# Tuning an antibody against the recombinase XerD

A helical lysine, met by both antibody chains, stood at the centre of this site on the site-specific recombinase XerD from Anaerostipes hadrus. All structures and binding effects described here came from computer prediction, not laboratory measurement.

Target sequence: MDECKNLYSPDGIRSYTTNIIIGLLWSTGMRPSEPVNLLNEDVDFKNNTLHIRKTKFSKERYIPIHKSVTEQLCSYHQWIEEKLGLKSSKDPFFYTTGGQKID

Starting antibody Fv: VH: EVQLVESGGGLVQPGGSLRLSCAASGFTFSDYNMNWVRQAPGKGLEWVGFIRSTRRNDTTEYSTSVKGRFTISRDNSKNTLYLQMNSLRAEDTAVYYCARMVITPDGNFWGQGTLVTVSS VL: DIQMTQSPSSLSASVGDRVTITCRASSSVSLLHWYQQKPGKAPKLLIYDASTLQSGVPSRFSGSGSGTDYTLTISSLQPEDFATYYCQQTNTTPYTFGQGTKLEIK

Predicted structure:
């Protein structure tokens, strides 16, 4: 994966995750539960899109995101892998205290 | 089971060179950042540096006390981490540990260390 | 570089005592970890990310704190807890350790 532009200097796992999620909710209008359920495969850095999976409350859809948002997501993911180790496509995208999936 | 085993320590004169090895097993070595930490006799722990995973192009970072003299490298085909120490000084005398420092359950592992003594 | 200062540098205590060790960072950190080291052995991680217990660590160990001030607590000291304790930050390289706190039997 190409090296991402580093746009944020994180204080810690929960803080960084919270900042990115708030930015996603603001810029995309996603429901609060949707970012916390993203898997790594749902984030397409090349095509600047998020895949929102079907739930009982919403249908499957793809959300376009601005390239600046993609760069923030990419920097976050690289930082997560530096601190938590390499992640697979099926692993959660967002994490919290202790390296656990955010809820 | 994750195991890390250091080797290559010994007695060396000031200004000399020494290469330490850390044999890794029980995990996919190339996927992880790997650290060197040292401890001078009777003293505390000092982080020496690390090498990033191969996905991060094996980039390295060092403490200021060793930068320019020490080089960290990895050989993924041998699952081995290396520390090349040049221009050794008496203050480099320490037990050297390799460590994997991942912030997850069971993500932190250390070897038993290898002693380097720099003395005339 | 972020300096990590532990307090006290050494401590004498009896089995059953409650023990508190502090770690102060020169600037704000959150990725703060606690290690136990016994003579002749490698350090053993006890607590990572301020308050999360590593697998197999007894529940009498706990971590707390945020920002610059962190605390390791042993609620009821056991004979096997006499060791040297280190804090470490991994927010920013170099991943600095505190100078250590030696816990001795009284």
């Amino acid at each position: 994966m190409d090296e991402c532009k580093n746009l944020y200097s994180p204080d810690g796992i929960r803080s960084y995750t919270t900042n990115i999620i708030i930015g996603l909710l603001w810029s995309t209008g996603m429901r609060p539960s949707e970012p916390v359920n993203l898997l790594n495969e749902d984030v397409d850095f090349k095509n600047n899109t998020l895949h929102i999976r079907k739930t009982k409350f919403s249908k499957e859809r793809y959300i376009p995101i601005h390239k600046s948002v993609t760069e923030q997501l990419c920097s976050y993911h690289q930082w997560i892998e530096e601190k938590l180790g390499l992640k697979s496509s099926k692993d959660p995208f967002f994490y919290t205290t202790g390296g656990q999936k955010i809820d | 089971e994750v195991q890390l085993v250091e080797s290559g320590g010994g007695l060396v004169q000031p200004g000399g060179s020494l290469r330490l090895s850390c044999a890794a097993s029980g995990f996919t070595f190339s996927d992880y950042n790997m650290n060197w930490v040292r401890q001078a006799p009777g003293k505390g722990l000092e982080w020496v540096g690390f090498i990033r995973s191969t996905r991060r192009n094996d980039t390295t970072e060092y403490s200021t006390s060793v930068k320019g003299r020490f080089t960290i490298s990895r050989d993924n085909s041998k699952n081995t981490l290396y520390l090349q120490m040049n221009s050794l000084r008496a203050e480099d005398t320490a037990v050297y540990y390799c460590a994997r420092m991942v912030i997850t359950p069971d993500g932190n592992f250390w070897g038993q260390g290898t002693l380097v003594t720099v003395s005339s | 570089d972020i300096q990590m200062t532990q307090s006290p540098s050494s401590l004498s205590a009896s089995v059953g005592d409650r023990v508190t060790i502090t770690c102060r960072a020169s600037s704000s950190v959150s990725l703060l970890h606690w290690y136990q080291q016994k003579p002749g052995k490698a350090p053993k991680l006890l607590i990572y990310d301020a308050s999360t217990l590593q697998s197999g660590v007894p529940s009498r160990f706990s971590g707390s704190g945020s920002g610059t001030d962190y605390t390791l607590t042993i609620s009821s000291l056991q004979p096997e807890d006499f060791a040297t304790y280190y804090c470490q930050q991994t927010n920013t390289t170099p991943y600095t350790f505190g100078q250590g706190t030696k816990l001795e039997i009284k």

Numbering runs sequentially along each chain. Antibody residues are marked HC (heavy chain) or LC (light chain), and unmarked residues are the target's.

At the start, that lysine, K83, formed hydrogen bonds with HC I103, LC T90 and LC Y95. Each trial was made on the best design so far, called the baseline, and compared with it.

## Trial 1: HC I103L

In this model, HC I103L appeared to leave binding about the same, so it was not kept. At this CDR-H3 position, leucine preserved the backbone hydrogen bond and packing with K83. It traded L84 for I13, while LC L31 lost I13, suggesting that hydrophobic contact had merely been redistributed.

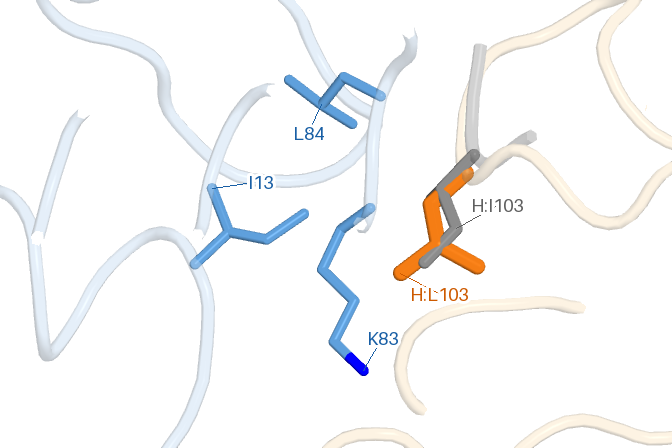
HC I103L is shown with the old side chain gray, the new one orange, and target I13, K83 and L84 blue. In every panel, a dashed line is a polar contact in that particular model; the text counts only contacts that most of the models share.

## Trial 2: HC R56F and LC D49Y

The variant with HC R56F and LC D49Y was expected to bind far less strongly. HC R56 had rested against Q78, while LC D49 had touched T97 and hydrogen-bonded to the G98 backbone. The variant could not be placed reliably, and neither aromatic replacement could be blamed alone.

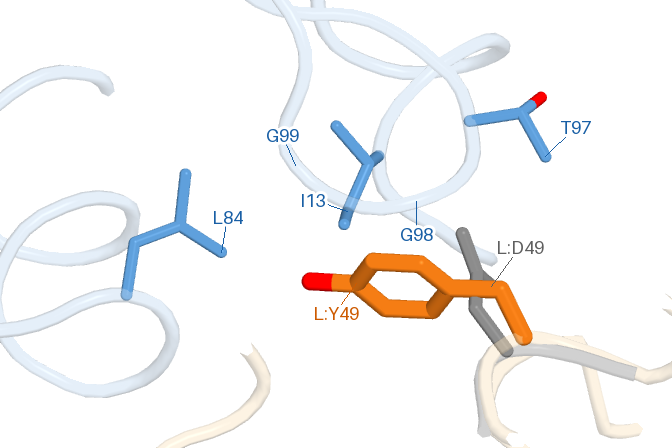
LC D49Y is overlaid on the baseline pose near target T97, G98 and G99.

## Trial 3: HC V102L and LC Y95F

The variant with HC V102L and LC Y95F was predicted to bind far worse, and its position was uncertain. Phenylalanine lacks the hydroxyl that LC Y95 had offered K83, and leucine might have crowded L84, which HC V102 had contacted. Either could have mattered.

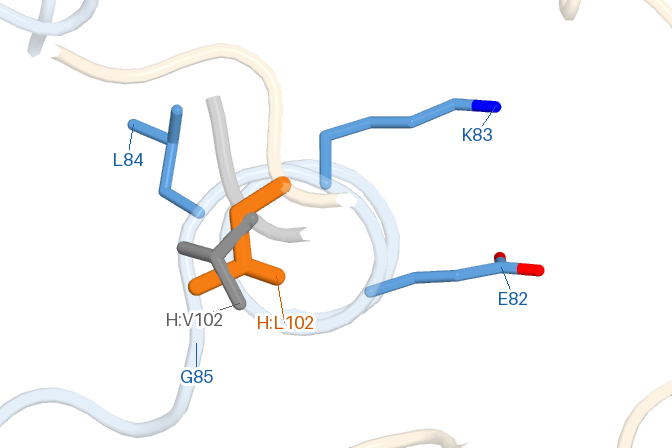
HC V102L is shown beside target K83, L84 and G85.

## Trial 4: HC D31N

The model's output for HC D31N was impaired binding. The CDR-H1 aspartate had lain against L86. Asparagine is similar in size but neutral, so charge may have mattered, though no dependable structure emerged to explain the loss.

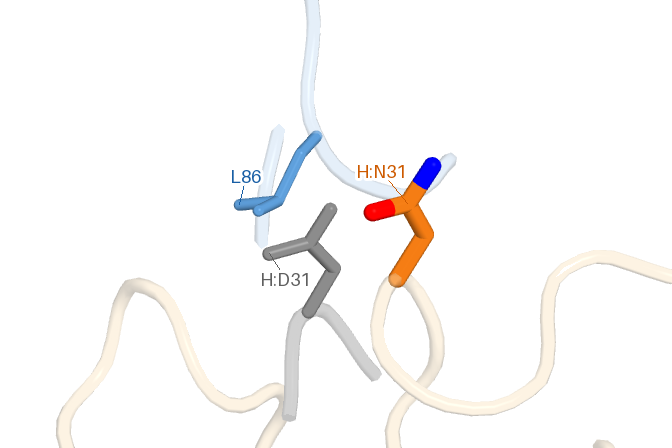
HC D31N is shown beside target L86.

## Trial 5: HC N33Y, HC R55G, HC I103R and LC L31I

Together, HC N33Y, HC R55G, HC I103R and LC L31I appeared to leave modelled binding far worse. The original residues had, respectively, grazed E82, formed a salt bridge with E81, covered K83 and L84, and nestled against I13, W79 and K83. With so much changed and no trustworthy pose, the cause stayed unresolved.

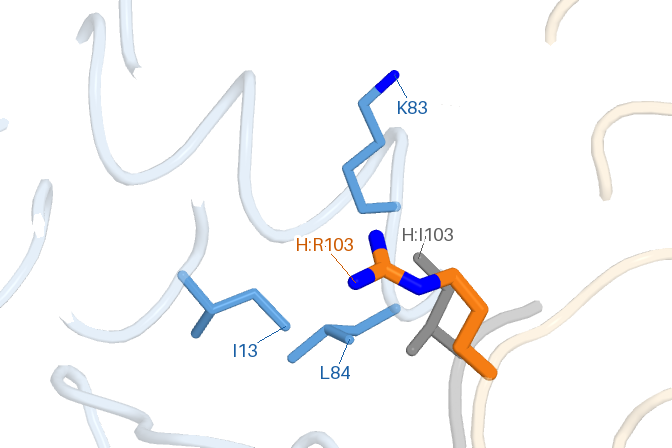
HC I103R is overlaid on the baseline pose near target I13, K83 and L84.

## Trial 6: HC R55K, HC I103L, HC T104E and HC D106N

The variant combining HC R55K, HC I103L, HC T104E and HC D106N was predicted to bind more strongly, and became the baseline. HC K55 retained the E81 salt bridge and L86 contact while also reaching M1. HC E104 exchanged packing against L84 for a salt bridge with K87. HC L103 held K83 but lost L84, and HC 106 made no lasting contact before or after. The added charge pair may have helped, but no replacement could be credited alone.

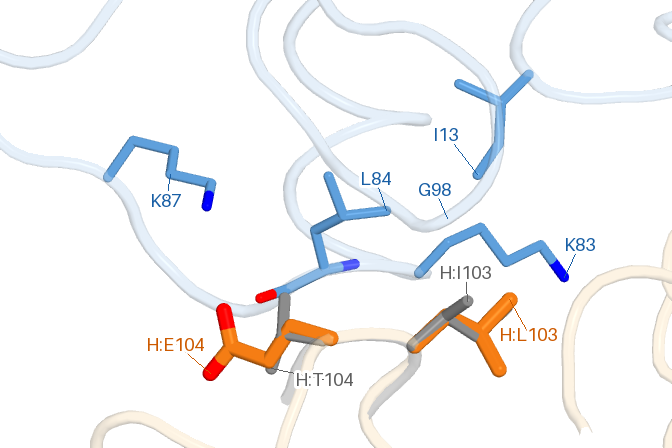
HC I103L and HC T104E are shown with target K83, L84 and K87.

## Trial 7: HC N33I, HC L103I, LC S30N and LC Y48S

With HC N33I, HC L103I, LC S30N and LC Y48S, the antibody was predicted to bind far worse. HC I33 settled against E82 as HC R52 lost its packing there, and HC I103 reached I13, L84 and G98. However, LC N30 lost the hydrogen bond to G12, and LC S48 only brushed G98, which the tyrosine had packed against and hydrogen-bonded. A looser hold on these target loops may have outweighed the new packing.

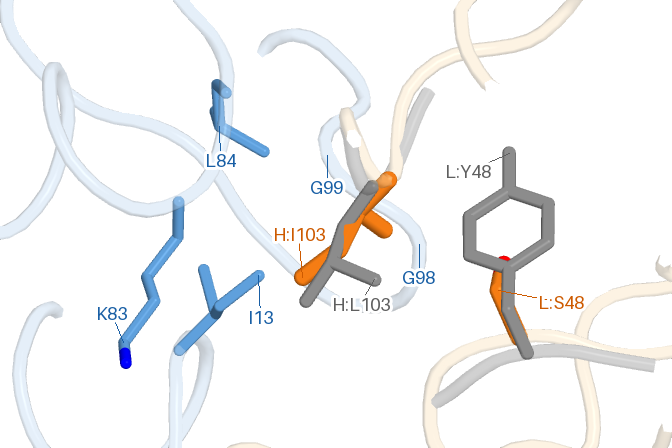
HC L103I and LC Y48S are shown with target I13, K83, L84 and G98.

## Trial 8: HC S53T

For HC S53T, the model returned improved binding, and the replacement was carried forward. Serine had scarcely reached L86, whereas threonine, with its extra methyl group, packed against it. HC D31 also gained a backbone hydrogen bond with L86, and the I13 contact passed from LC L31 to HC L103. Better enclosure of L86 apparently outweighed losing the HC E104 salt bridge and the LC D49 hydrogen bond to G98.

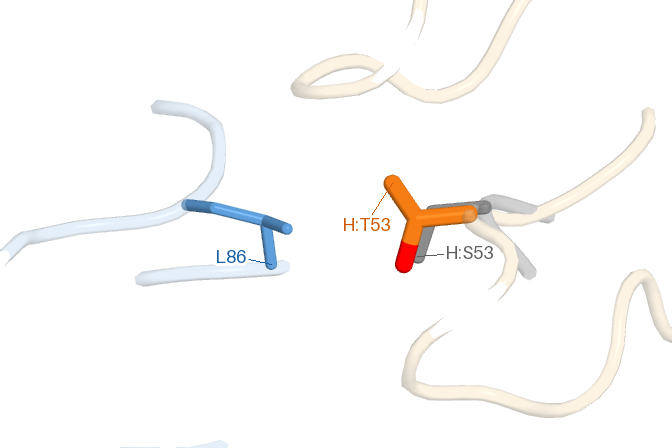
HC S53T is shown beside target L86.

## Trial 9: HC L103F and LC Y95G

In this model, HC L103F with LC Y95G appeared to make binding far worse. No reliable pose emerged. Glycine removed the side chain that had hydrogen-bonded to K83, and phenylalanine may have been too bulky beside I13 and K83.

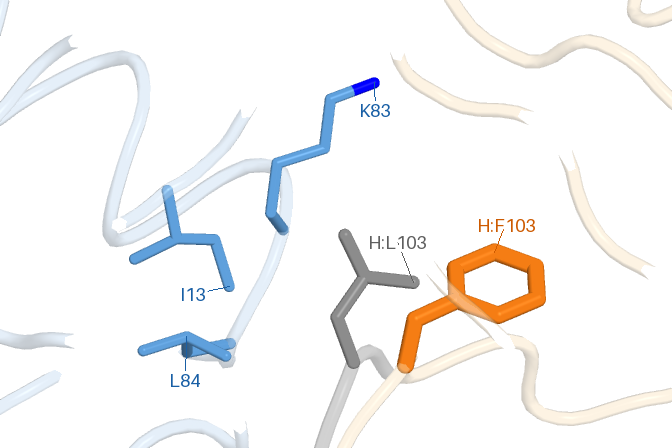
HC L103F is overlaid on the baseline pose near target I13, K83 and L84.

## Trial 10: LC N91D

The LC N91D variant was expected to bind about as strongly, and was not adopted. Asparagine had donated a hydrogen bond to the P10 backbone, while aspartate only skimmed K83. That bond therefore seemed dispensable, or its loss was offset.

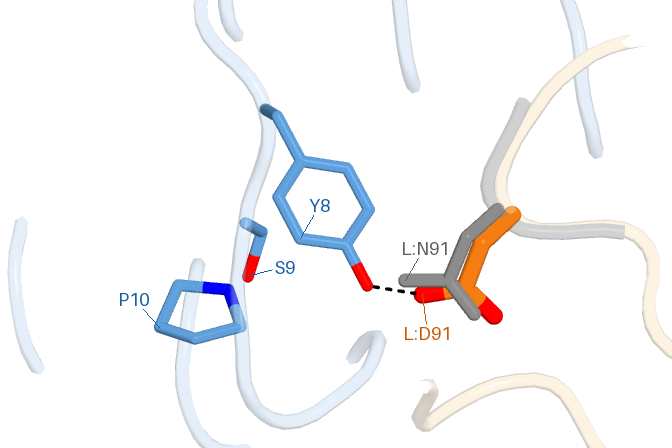
LC N91D is shown near target Y8, S9 and P10.

## Trial 11: HC L103A and LC S30N

The variant with HC L103A and LC S30N was computed to bind worse. Alanine kept the backbone bond with K83 and added one with G99, but no longer packed against I13 or K83. LC N30 bonded only to D11, where serine had also reached P10 and G12. Contacts regained elsewhere, including the HC E104 salt bridge, apparently did not compensate.

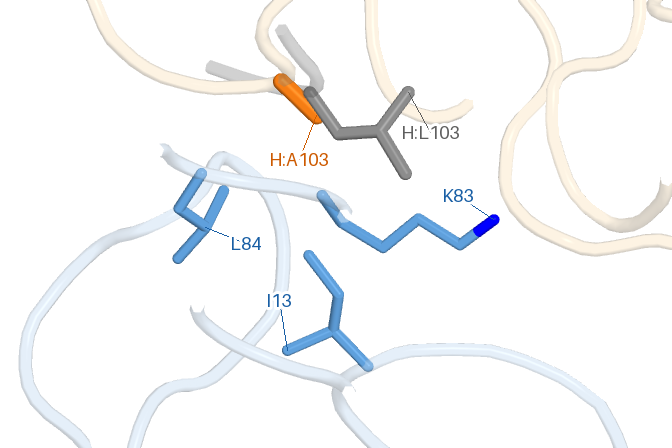
HC L103A is shown with target I13, K83 and L84.

## Trial 12: HC R52N

The prediction for HC R52N was severely impaired binding. Arginine had lain against E82 and formed a salt bridge with it. The variant's placement was uncertain, but short, neutral asparagine cannot supply that charge pair, which likely explained the loss.

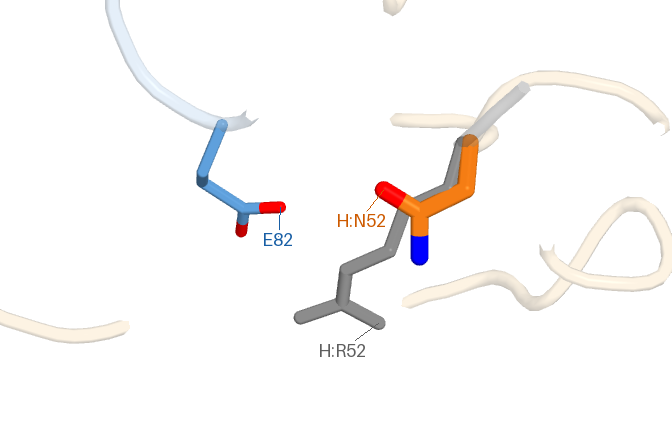
HC R52N is overlaid on the baseline pose near target E82.

## Trial 13: LC S30D

LC S30D appeared to leave modelled binding far worse. Serine had hydrogen-bonded to the backbone of P10, D11 and G12. Aspartate lost those bonds and put a negative charge beside D11, so repulsion plausibly compounded the damage.

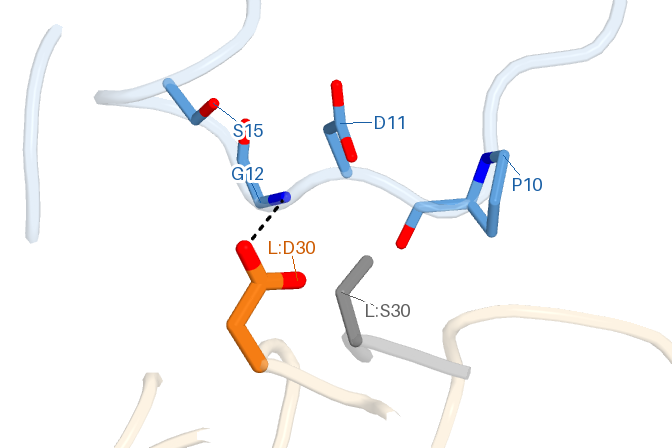
LC S30D is shown with target P10, D11 and G12.

## Trial 14: HC K55R and HC L103I

The variant with HC K55R and HC L103I was computed to bind less strongly. The contacts did not explain this: arginine kept E81 and L86, isoleucine added L84, and HC R56 gained a salt bridge with E81. Since leucine and isoleucine had performed alike in trial 1, HC K55R was the likelier cause, though it was not isolated.

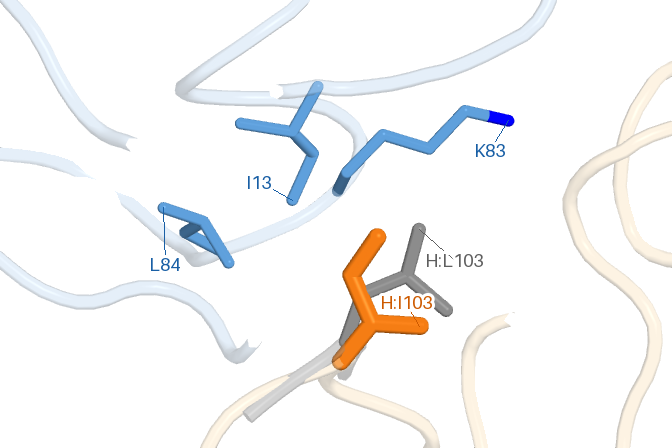
HC L103I is shown with target I13, K83 and L84.

## Trial 15: HC R56Y and LC Q54E

The variant with HC R56Y and LC Q54E was predicted to bind better, and became the baseline. Arginine had leaned on Q78, whereas tyrosine spread across Q78, E81 and L86 and hydrogen-bonded to E81. A ring bearing a hydroxyl plausibly suited this partly polar, partly hydrophobic patch. LC 54 had no persistent contact either way, but a contribution could not be excluded.

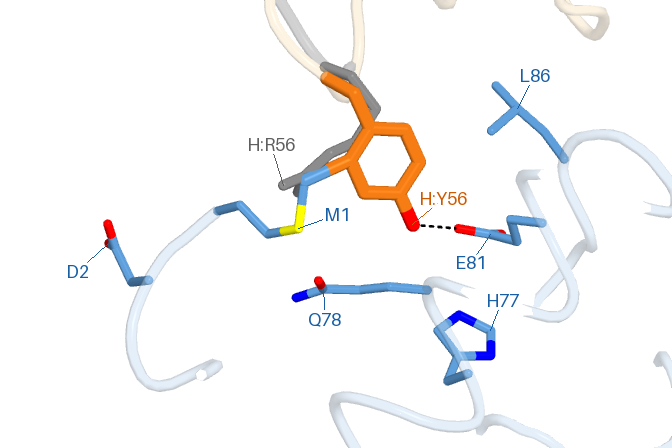
HC R56Y is shown with target Q78, E81 and L86.

## Trial 16: HC L103I

For HC L103I, the model gave essentially unaltered binding, so leucine stayed. Both side chains touched I13 and K83 and preserved the backbone bond, although LC T52 lost contact with T97. The two isomers again seemed interchangeable.

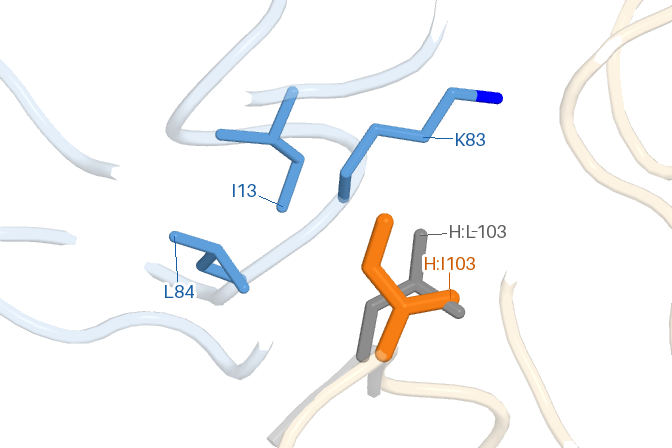
HC L103I is shown beside target I13, K83 and L84.

## The final design and what the target wants

The best design came from trial 15 and was predicted to bind far better than the start, with a confidently modelled interface. It carried HC S53T, HC R55K, HC R56Y, HC I103L, HC T104E, HC D106N and LC Q54E.

Final sequence: VH: EVQLVESGGGLVQPGGSLRLSCAASGFTFSDYNMNWVRQAPGKGLEWVGFIRTTKYNDTTEYSTSVKGRFTISRDNSKNTLYLQMNSLRAEDTAVYYCARMVLEPNGNFWGQGTLVTVSS VL: DIQMTQSPSSLSASVGDRVTITCRASSSVSLLHWYQQKPGKAPKLLIYDASTLESGVPSRFSGSGSGTDYTLTISSLQPEDFATYYCQQTNTTPYTFGQGTKLEIK

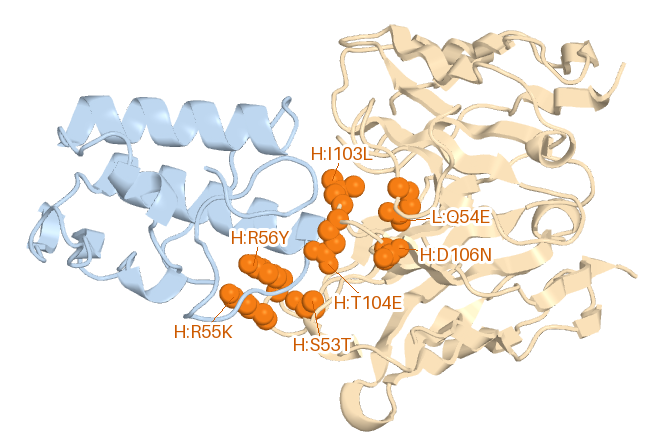
The final complex is shown with the target pale blue, the binder pale orange, and side chains changed from the start as orange spheres.

The predictions favored a CDR-H2 that met the acidic helix with positive charges: arginine at HC 52 for E82 and, less certainly, lysine at HC 55 for E81. Around L86 they favored threonine at HC 53, aspartate at HC 31 and probably tyrosine at HC 56. At K83 they favored leucine or isoleucine at HC 103, alongside the LC Y95 hydroxyl. The P10 to G12 loop suited a small, neutral hydrogen-bond donor, serine, at LC 30.

The clearest things to avoid were an acid at LC 30 and asparagine in place of the charged residues at HC 52 or HC 31. Losing tyrosine at LC 48 or LC 95, or placing alanine, phenylalanine or arginine at HC 103, also accompanied weaker predicted binding, but these were tried only alongside other replacements.